# Minibinder replacements against an Eggerthellaceae CAAX protease

Target, the CAAX protease (possibly one domain of it): MKYAKKWISIDDQVDLLTRGKGLGCNNVDGLKRSLETIGYYRLSAYWFPYKTSSGDGKTVFREGTTFDEIMRTYEFDRRLRLLMFEAVARIEVFLRSRLAYFAAKEDGAFGYPDSARTKLSREYSAAKKSEQYIKHFANTYGDEHDLPPYWMMVECATMGTLELLFSKVSPSTRTAVASDLGVKVPVFKNWLSVLRVTRNACCHHSRVWNREWGVCPKIPNAWSWSGVANGRTFAVLSVIYHLLARISDAAEPWRGELEGLFEDFRDIGLDKVGVPSGWRDMTPWSRSE

Starting minibinder, 93 residues: SKEKKLLQKLADIVKRAFDGKLGGGLRIGDKKAREKIRKILEKEIDKIENEENREFLKELAEIALSGDSTFDQTEYGLIEIYDYVDELLDELN

This is the structural model for those sequences.
Amino acid sequence: MKYAKKWISIDDQVDLLTRGKGLGCNNVDGLKRSLETIGYYRLSAYWFPYKTSSGDGKTVFREGTTFDEIMRTYEFDRRLRLLMFEAVARIEVFLRSRLAYFAAKEDGAFGYPDSARTKLSREYSAAKKSEQYIKHFANTYGDEHDLPPYWMMVECATMGTLELLFSKVSPSTRTAVASDLGVKVPVFKNWLSVLRVTRNACCHHSRVWNREWGVCPKIPNAWSWSGVANGRTFAVLSVIYHLLARISDAAEPWRGELEGLFEDFRDIGLDKVGVPSGWRDMTPWSRSE
Amino acid sequence: SKEKKLLQKLADIVKRAFDGKLGGGLRIGDKKAREKIRKILEKEIDKIENEENREFLKELAEIALSGDSTFDQTEYGLIEIYDYVDELLDELN
């Protein structure tokens, strides 16, 4: 069976979307530029929610769907990923610092749990290929040490490895790290997975608007959420804000930027992000009013 | 026609799966849910008379809805199934 889709020109893509499927478009040159600079396949994830069946069984865009609406949605998603990544990056740096600090305090600079050593060694070996400070450590101290000290190791470890390491360090180390972040250990273990998946989505330019997350944040009982889905991006944003507020003065400016983004794109329908009405009154977003 | 109704049903199932509206709490982000959705689609795909179309759609469904699929692989895979079904519907007209 040959693959049914053939190469088609930008002009033919425009004709297919507008005349063929009924996408409203007042700016054909803008549509052409978007198809050239973003690409048909990538844009399709943003217009697909607006596809439906006509009365005679053909697939078309829902009446009133426009190119401008699709591009506003794409831009909203792009800006949202940048905001999410900024906050996740700050949280990641804090986690690397505090995990290394408490683990080394408890068990010494090289006191890695045996159950984590295989994964750590693999990533250390990979880092030796490209990271000068790791090459230097290995060349100078490798005869006496098969892994670098904690504070070097956390800098070359992936988030997935940090998640593993957190699960394997002593209970007192886990409690100390989670306490700095204002969260219980079981909840924070889940939130590490949430942060890893979110970071990967942002770095891979993956869609977070209208996304069903595979790893859903555990919602602390103290938040008293009711009737709000924890598998949409709002739940992820709520985790991010809680953590950012614990670790950085940047949390309020970051929240201000997020609120501005929601205001600028109110027409997109924040329900596709899972944002409930009255969200500002919900923990962690509620303030001392 | 029977084939047209079948293809319309397939498109509807794919669209509902993508939108999280297929029922039974089936979310494409969940590994077990993806396997269930694939079985639902394969049941309908198996009714397609044209062998080439049937086998191609089964391959697309397996790629999109494997337990090992990434989020992007599932989303783009569902869109690809939908678009192929749409092309088949256009050929019937």
């Amino acid at each position: 069976m040959k693959y049914a889709k053939k190469w088609i020109s930008i002009d033919d893509q425009v004709d297919l979307l507008t005349r063929g499927k009924g996408l409203g478009c007042n700016n054909v040159d803008g549509l052409k530029r978007s198809l050239e600079t973003i690409g048909y396949y990538r844009l399709s994830a943003y217009w697909f929610p607006y596809k439906t069946s006509s009365g005679d069984g053909k697939t078309v865009f829902r009446e009133g769907t426009t190119f401008d609406e699709i591009m506003r949605t794409y831009e909203f998603d792009r800006r949202l990923r940048l905001l999410m990544f900024e906050a996740v990056a700050r949280i990641e740096v804090f986690l690397r610092s505090r995990l290394a600090y408490f683990a080394a305090k408890e068990d010494g600079a090289f006191g890695y749990p045996d159950s984590a050593r295989t994964k750590l060694s693999r990533e250390y070996s990979a880092a030796k290929k490209s990271e000068q400070y790791i090459k230097h450590f290995a060349n100078t101290y490798g005869d006496e040490h098969d892994l670098p000290p904690y504070w070097m190791m956390v800098e070359c470890a992936t988030m997935g490895t940090l998640e593993l390491l957190f699960s394997k360090v002593s209970p007192s180390t886990r409690t100390a790290v989670a306490s700095d972040l204002g969260v219980k250990v079981p909840v924070f273990k889940n939130w590490l997975s949430v942060l890893r998946v979110t970071r990967n989505a942002c770095c891979h330019h993956s869609r977070v608007w209208n996304r069903e997350w595979g790893v859903c944040p555990k919602i602390p009982n103290a938040w008293s959420w009711s009737g709000v889905a924890n598998g949409r991006t709002f739940a992820v944003l709520s985790v991010i804000y809680h953590l950012l507020a614990r670790i950085s003065d940047a949390a309020e400016p970051w929240r201000g930027e997020l609120e501005g983004l929601f205001e600028d794109f109110r027409d997109i329908g924040l329900d596709k992000v899972g944002v409930p009405s009255g969200w500002r009154d919900m923990t962690p977003w509620s303030r001392s009013e | 026609s029977k084939e047209k109704k079948l293809l319309q049903k397939l498109a509807d199932i794919v669209k509902r799966a993508f939108d999280g509206k297929l029922g039974g709490g089936l979310r494409i982000g969940d590994k077990k849910a993806r396997e269930k959705i694939r079985k639902i689609l394969e049941k309908e795909i198996d009714k397609i008379e044209n062998e080439e179309n049937r086998e191609f759609l089964k391959e697309l469904a397996e790629i999109a809805l494997s337990g090992d699929s990434t989020f992007d692989q599932t989303e783009y895979g569902l869109i690809e199934i939908y678009d192929y079904v749409d092309e088949l519907l256009d050929e019937l007209n």

The site comprised the target's N-terminus, Lys21, a helical stretch from Tyr40 to Pro49, a strand-and-loop segment from Lys51 to Thr59, and a loop around Arg207. The binder met it mainly through helices 1 and 4. All structures and changes in binding were computed, not measured. Each candidate was made from, and compared with, the best design so far, called the reference.

Candidate 1. Y82D replaced a helix 4 tyrosine that lay against target Phe48, Lys51 and Thr59. The binder was predicted to bind far less readily, and no reliable complex emerged. In this sequence, the ring may have supplied contact that nothing else made up for.

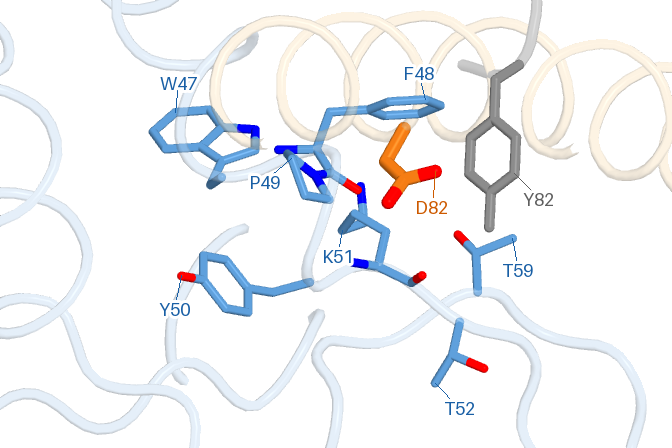
Y82D laid onto the reference pose near target Phe48, Lys51 and Thr59, with the old side chain gray, the new one orange and target residues blue. Each close-up shows one of several predicted models, with close polar atoms joined by dashes; the text goes by what most predictions agree on, which may be fewer bonds.

Candidate 2. N53Y changed a helix 3 asparagine with no lasting target contact. It yielded a binder expected to grip about as firmly as the reference, which was retained. The tyrosine found no partner either, which probably explains the lack of effect.

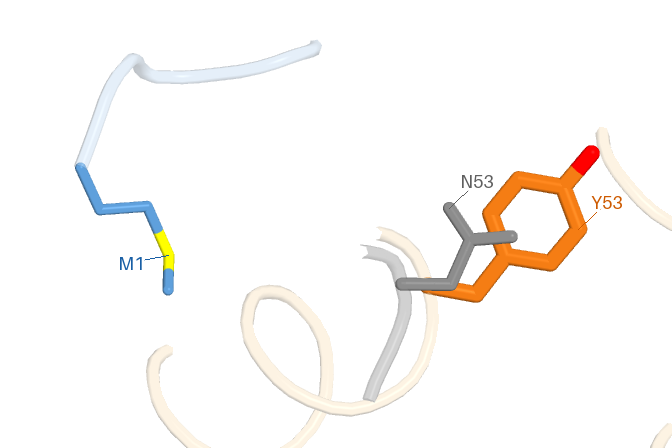
N53Y, with target Met1.

Candidate 3. K4E reversed the charge of a helix 1 lysine that hydrogen-bonded to the backbone of target Asp56. Predicted affinity stayed about level, and the reference stood. Glu4 only grazed Asp56, while binder Tyr76 gained a hydrogen bond to the target's Arg42 backbone. The lysine's bond appeared dispensable.

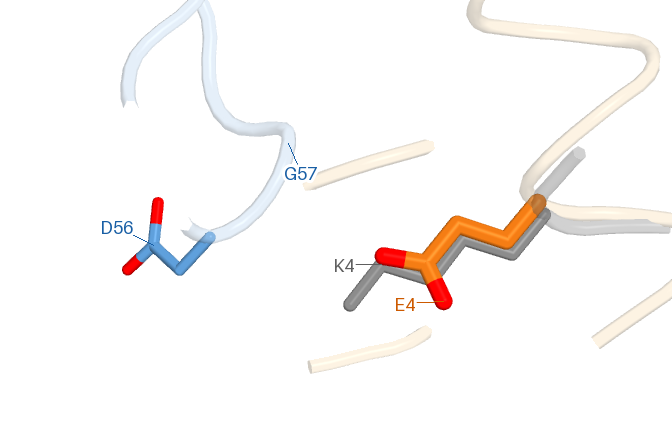
K4E, with target Asp56 and Gly57.

Candidate 4. Q8A/R27F/D83N altered a helix 1 glutamine that brushed target Gly57, a loop arginine hydrogen-bonded to the target's Trp213 backbone, and a helix 4 aspartate salt-bridged to target Lys5. In the prediction, the binder ended up binding far worse and could not be placed reliably. Phenylalanine cannot donate arginine's hydrogen bond and asparagine lacks aspartate's charge, but no replacement could be singled out.

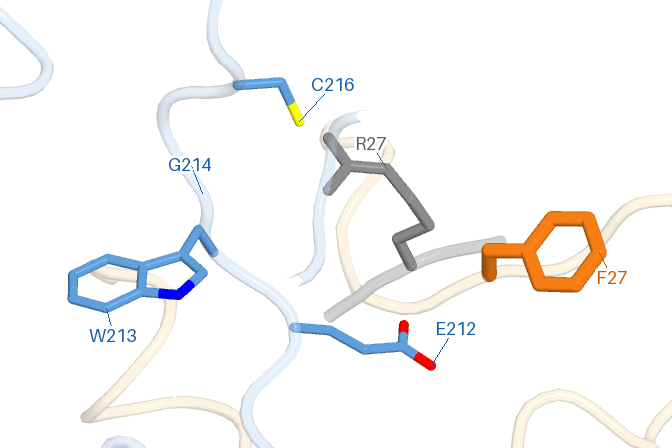
R27F, with target Glu212 and Trp213.

Candidate 5. E52P/Y82R/E87R replaced a helix 3 glutamate without a steady partner, the tyrosine against target Phe48, Lys51 and Thr59, and a helix 4 glutamate that skimmed target Lys5. The computed verdict was a large loss, with no dependable binding arrangement. Arginines near the target's lysines could have been repelled, and proline could have disturbed helix 3.

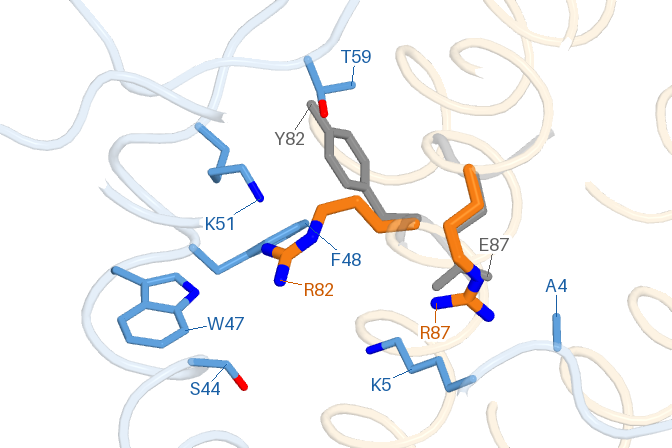
Y82R/E87R laid onto the reference pose near target Lys5, Phe48, Lys51 and Thr59.

Candidate 6. V14T/E52K/E75M changed two residues without steady target contacts, in helices 1 and 3, and a helix 4 glutamate salt-bridged to target Arg207. The binder was predicted to bind more readily and became the reference.

Thr14 and Lys52 made no steady contact, whereas Met75 rested against target Ala45 and Arg207. Its flexible nonpolar chain may suit a methyl group and arginine's hydrocarbon stem, though it was not tested alone. Elsewhere, binder Lys15 gained a hydrogen bond to the target's Lys51 backbone, and binder Phe71 reached target Glu212.

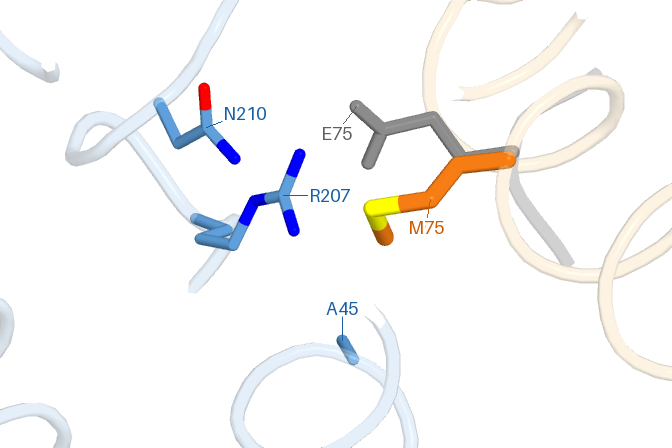
E75M, with target Ala45 and Arg207.

Candidate 7. A11K/D86Q/E87Q replaced a helix 1 alanine just touching target Thr59 and two helix 4 acids. Asp86 paired with target Lys21 and hydrogen-bonded to Thr59, while Glu87 paired with target Lys5. The resulting binder was expected to grip less firmly and was set aside. Lys11 hydrogen-bonded to target Ser53 and Gly57, and Gln86 to Gly57 and Thr59, but both salt bridges vanished. Neutral hydrogen bonds may have been a poor exchange for charge pairing on this lysine-rich surface.

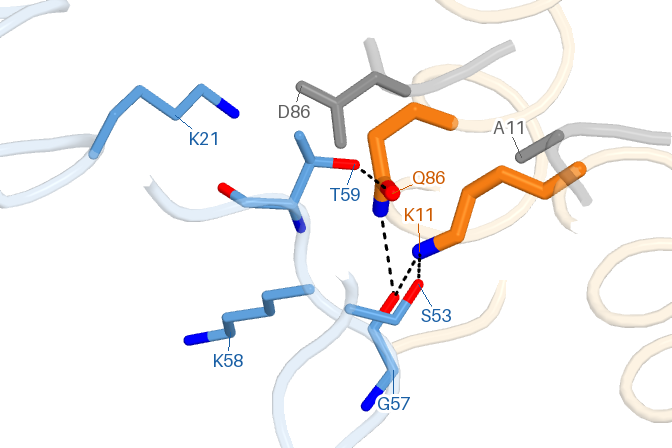
D86Q/A11K, with target Lys21, Ser53, Gly57 and Thr59.

Candidate 8. I79S shrank a helix 4 isoleucine seated against target Ser44 and Phe48. Predicted affinity sank far below the reference. Ser79 hydrogen-bonded to Ser44 and still touched Phe48, but binder Lys15 lost its hold on target Lys51 and Ser53. A small hydroxyl probably could not replace the nonpolar bulk beside the target's aromatic ring.

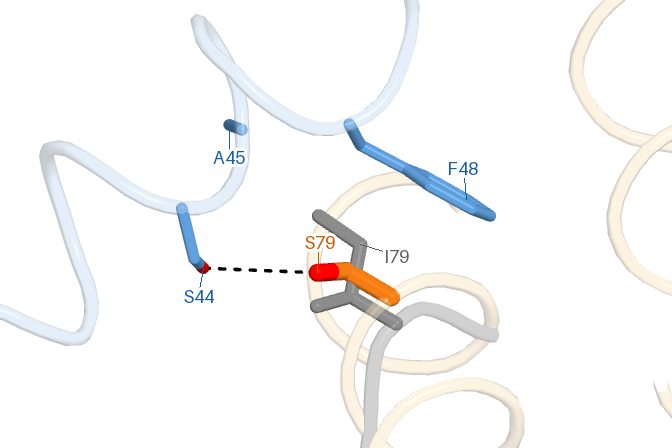
I79S, with target Ser44, Ala45 and Phe48.

Candidate 9. K15L/F18L/R27Y altered two helix 1 residues and a loop arginine lying against target Glu212. Lys15 touched target Phe48, Lys51 and Ser53 and bonded to the Lys51 backbone, while Phe18 covered target Phe48 and Pro49. The binder was modelled as binding far worse, without a trustworthy complex. Losing the lysine's amine or the phenylalanine's broad ring could have been responsible, as could the loop change.

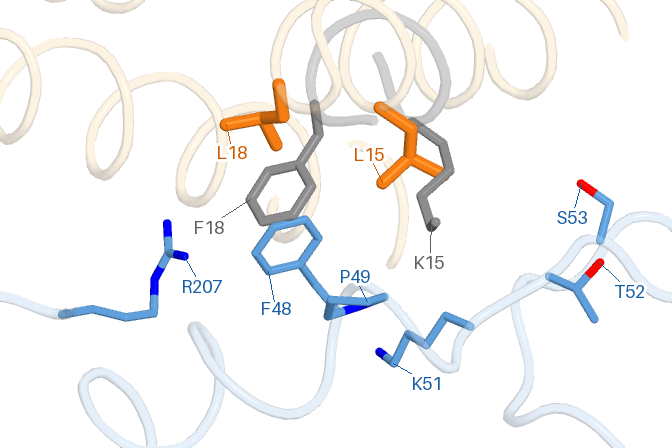
K15L/F18L, with target Phe48, Pro49, Lys51 and Ser53.

Candidate 10. D72L/D83G/D86E changed three helix 4 aspartates. In the reference, Asp72 engaged target Ser206 and Arg211, Asp83 paired with target Lys51, and Asp86 held target Lys21 and Thr59. The predicted verdict was a large loss. Glu86 kept its partners and added a salt bridge to Lys51, but Leu72 only grazed Ser206 and Gly83 had no steady contact. Removing two acids from a basic surface was a plausible cause, and glycine may also have loosened the helix.

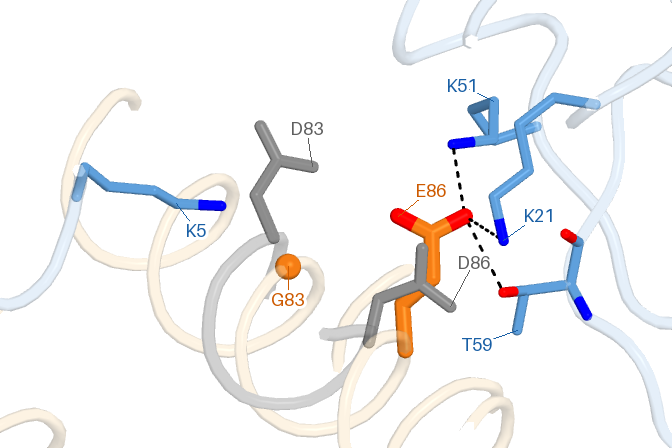
D86E/D83G, with target Lys5, Lys21, Lys51 and Thr59.

Candidate 11. F56W/Y76W/Y82D replaced three aromatics. Phe56, in helix 3, lay along the target's N-terminus. In helix 4, Tyr76 met target Tyr41, Arg42 and Ala45, and Tyr82 met target Phe48, Lys51 and Thr59 and bonded to the Thr52 backbone. The binder was predicted to bind far less readily, and its placement was uncertain. The tryptophans may have crowded their sites, but their effects could not be separated from that of Y82D.

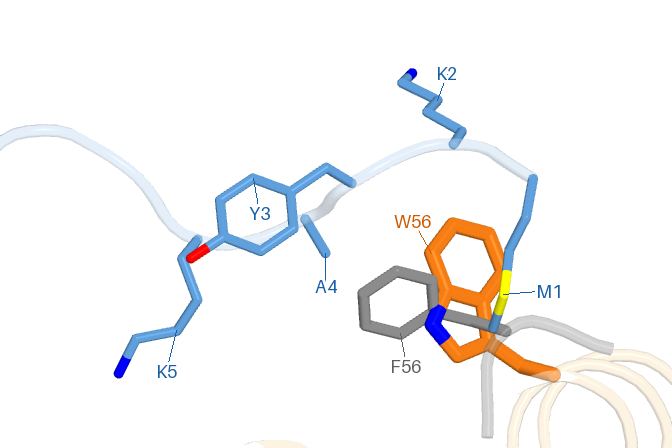
F56W, with target Met1, Tyr3, Ala4 and Lys5.

Candidate 12. Y76L exchanged the helix 4 tyrosine spanning target Tyr41, Arg42 and Ala45 for leucine. It yielded a binder expected to grip less firmly than the reference. Leu76 reached only Tyr41. The lost coverage may have mattered in this design, though the contacts alone did not establish that.

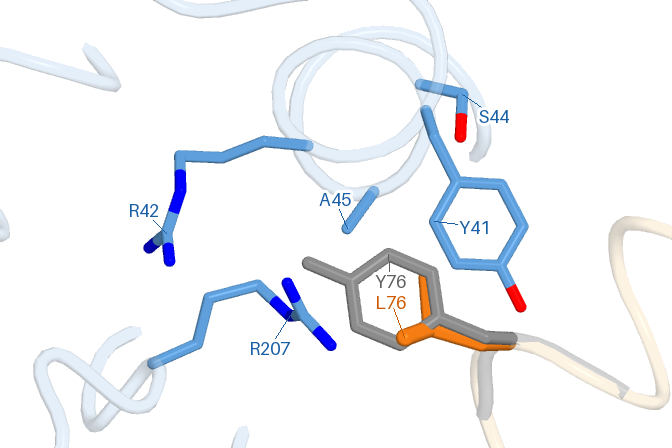
Y76L, with target Tyr41, Arg42 and Ala45.

Candidate 13. D83E lengthened the helix 4 acid paired with target Lys51. Predicted affinity rose, and this candidate became the reference. Glu83 formed a salt bridge with target Lys5, which binder Glu87 gave up, and both touched and hydrogen-bonded to target Tyr40. The extra methylene probably let the same charge reach better-placed partners.

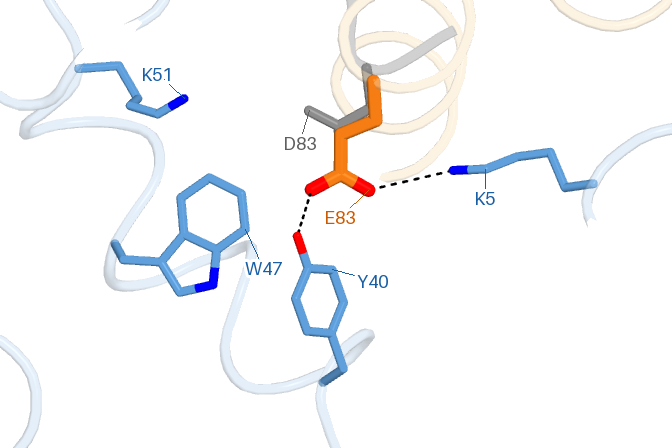
D83E, with target Lys5, Tyr40 and Lys51.

Candidate 14. K15M replaced the helix 1 lysine that ran along target Phe48, Lys51, Thr52 and Ser53 and bonded to the Lys51 backbone. The binder ended up with far worse predicted binding and no reliable docked structure. Methionine offers a similar long chain but no charged amine. Together with the leucine in candidate 9, this suggested that nonpolar contact was insufficient here.

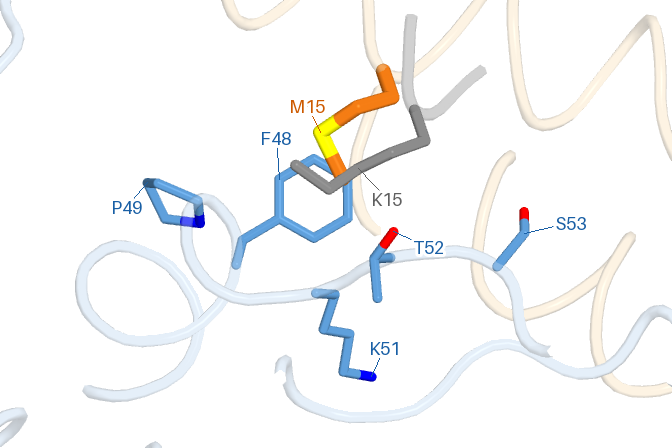
K15M, with target Phe48, Lys51, Thr52 and Ser53.

Candidate 15. D12A/E59Q/Y82D changed a helix 1 aspartate bonded to the target's Gly55 backbone, a helix 3 glutamate against target Met1, and the helix 4 tyrosine now touching target Phe48 and Thr59. The computed verdict was a gain, making this the reference.

Ala12 only brushed target Ser53, and Gln59 stayed against Met1. Asp82 kept both of the tyrosine's partners and hydrogen-bonded to Thr59, while binder Gln8 gained a bond to the target's Asp56 backbone. Y82D had featured in large predicted losses in candidates 1 and 11, so its effect apparently depended on the surrounding sequence. The contacts did not reveal which other change made it acceptable.

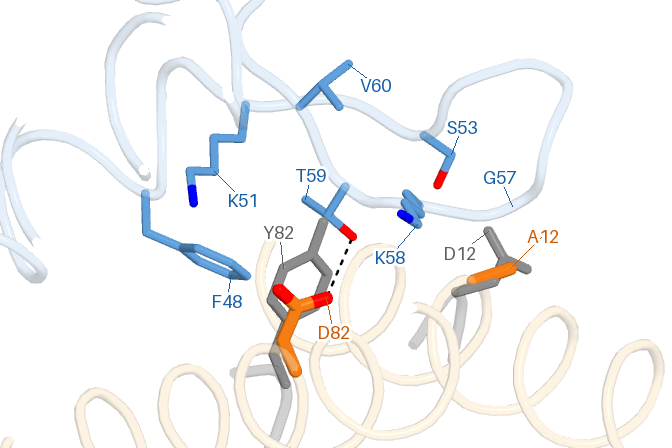
Y82D/D12A, with target Phe48, Ser53 and Thr59.

Candidate 16. Y76I put isoleucine in place of the helix 4 tyrosine against target Tyr41, Arg42 and Ala45. The binder was predicted to bind about as before, and the reference stood. Like leucine, Ile76 touched only Tyr41, but here binder Glu80 and Glu83 also engaged that target residue. They may have compensated, although the different backgrounds prevented a direct comparison with leucine.

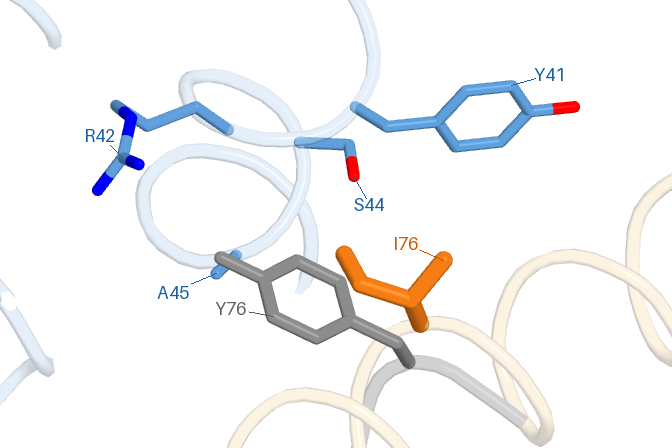
Y76I, with target Tyr41, Arg42 and Ala45.

Candidate 15 was the best design overall, carrying D12A/V14T/E52K/E59Q/E75M/Y82D/D83E. It had a confidently modelled interface and was predicted to bind far better than the start.

Final sequence: SKEKKLLQKLAAITKRAFDGKLGGGLRIGDKKAREKIRKILEKEIDKIENEKNREFLKQLAEIALSGDSTFDQTMYGLIEIDEYVDELLDELN

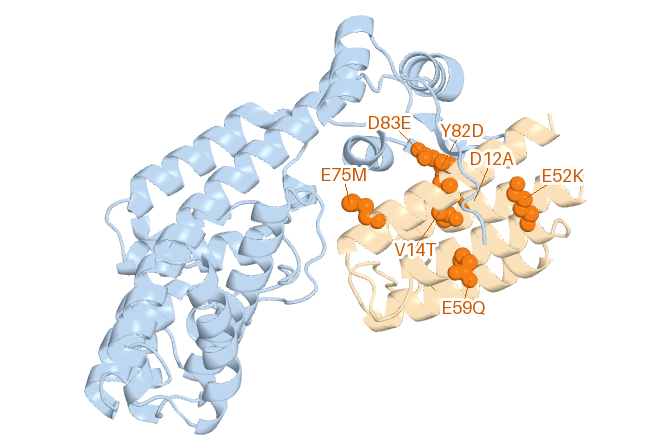
The final complex, with the target pale blue, the binder pale orange and side chains that differ from the start as orange spheres.

The predictions favored nonpolar contact around target Phe48, with charged and hydrogen-bonding groups nearby. The clearest evidence, from single replacements, supported a bulky nonpolar residue at binder position 79, lysine at 15 to bond to the target backbone, and glutamate at 83 to reach target Lys5 and Tyr40. Combined replacements were consistent with keeping binder Phe18 against target Phe48 and Pro49, Phe56 along the target's N-terminus, Met75 between target Ala45 and Arg207, and acids at 72 and 86 facing target Arg211 and Lys21.

Binder positions 4 and 53 tolerated the replacements tried, whereas 76 and 82 needed judging in context. Tyrosine was a sound choice at 76, and aspartate at 82 was favored only alongside other changes. The predictions argued against a small polar residue at 79, a purely nonpolar one at 15, and, less directly, neutralizing or reversing the helix 4 acids that faced the target's lysines.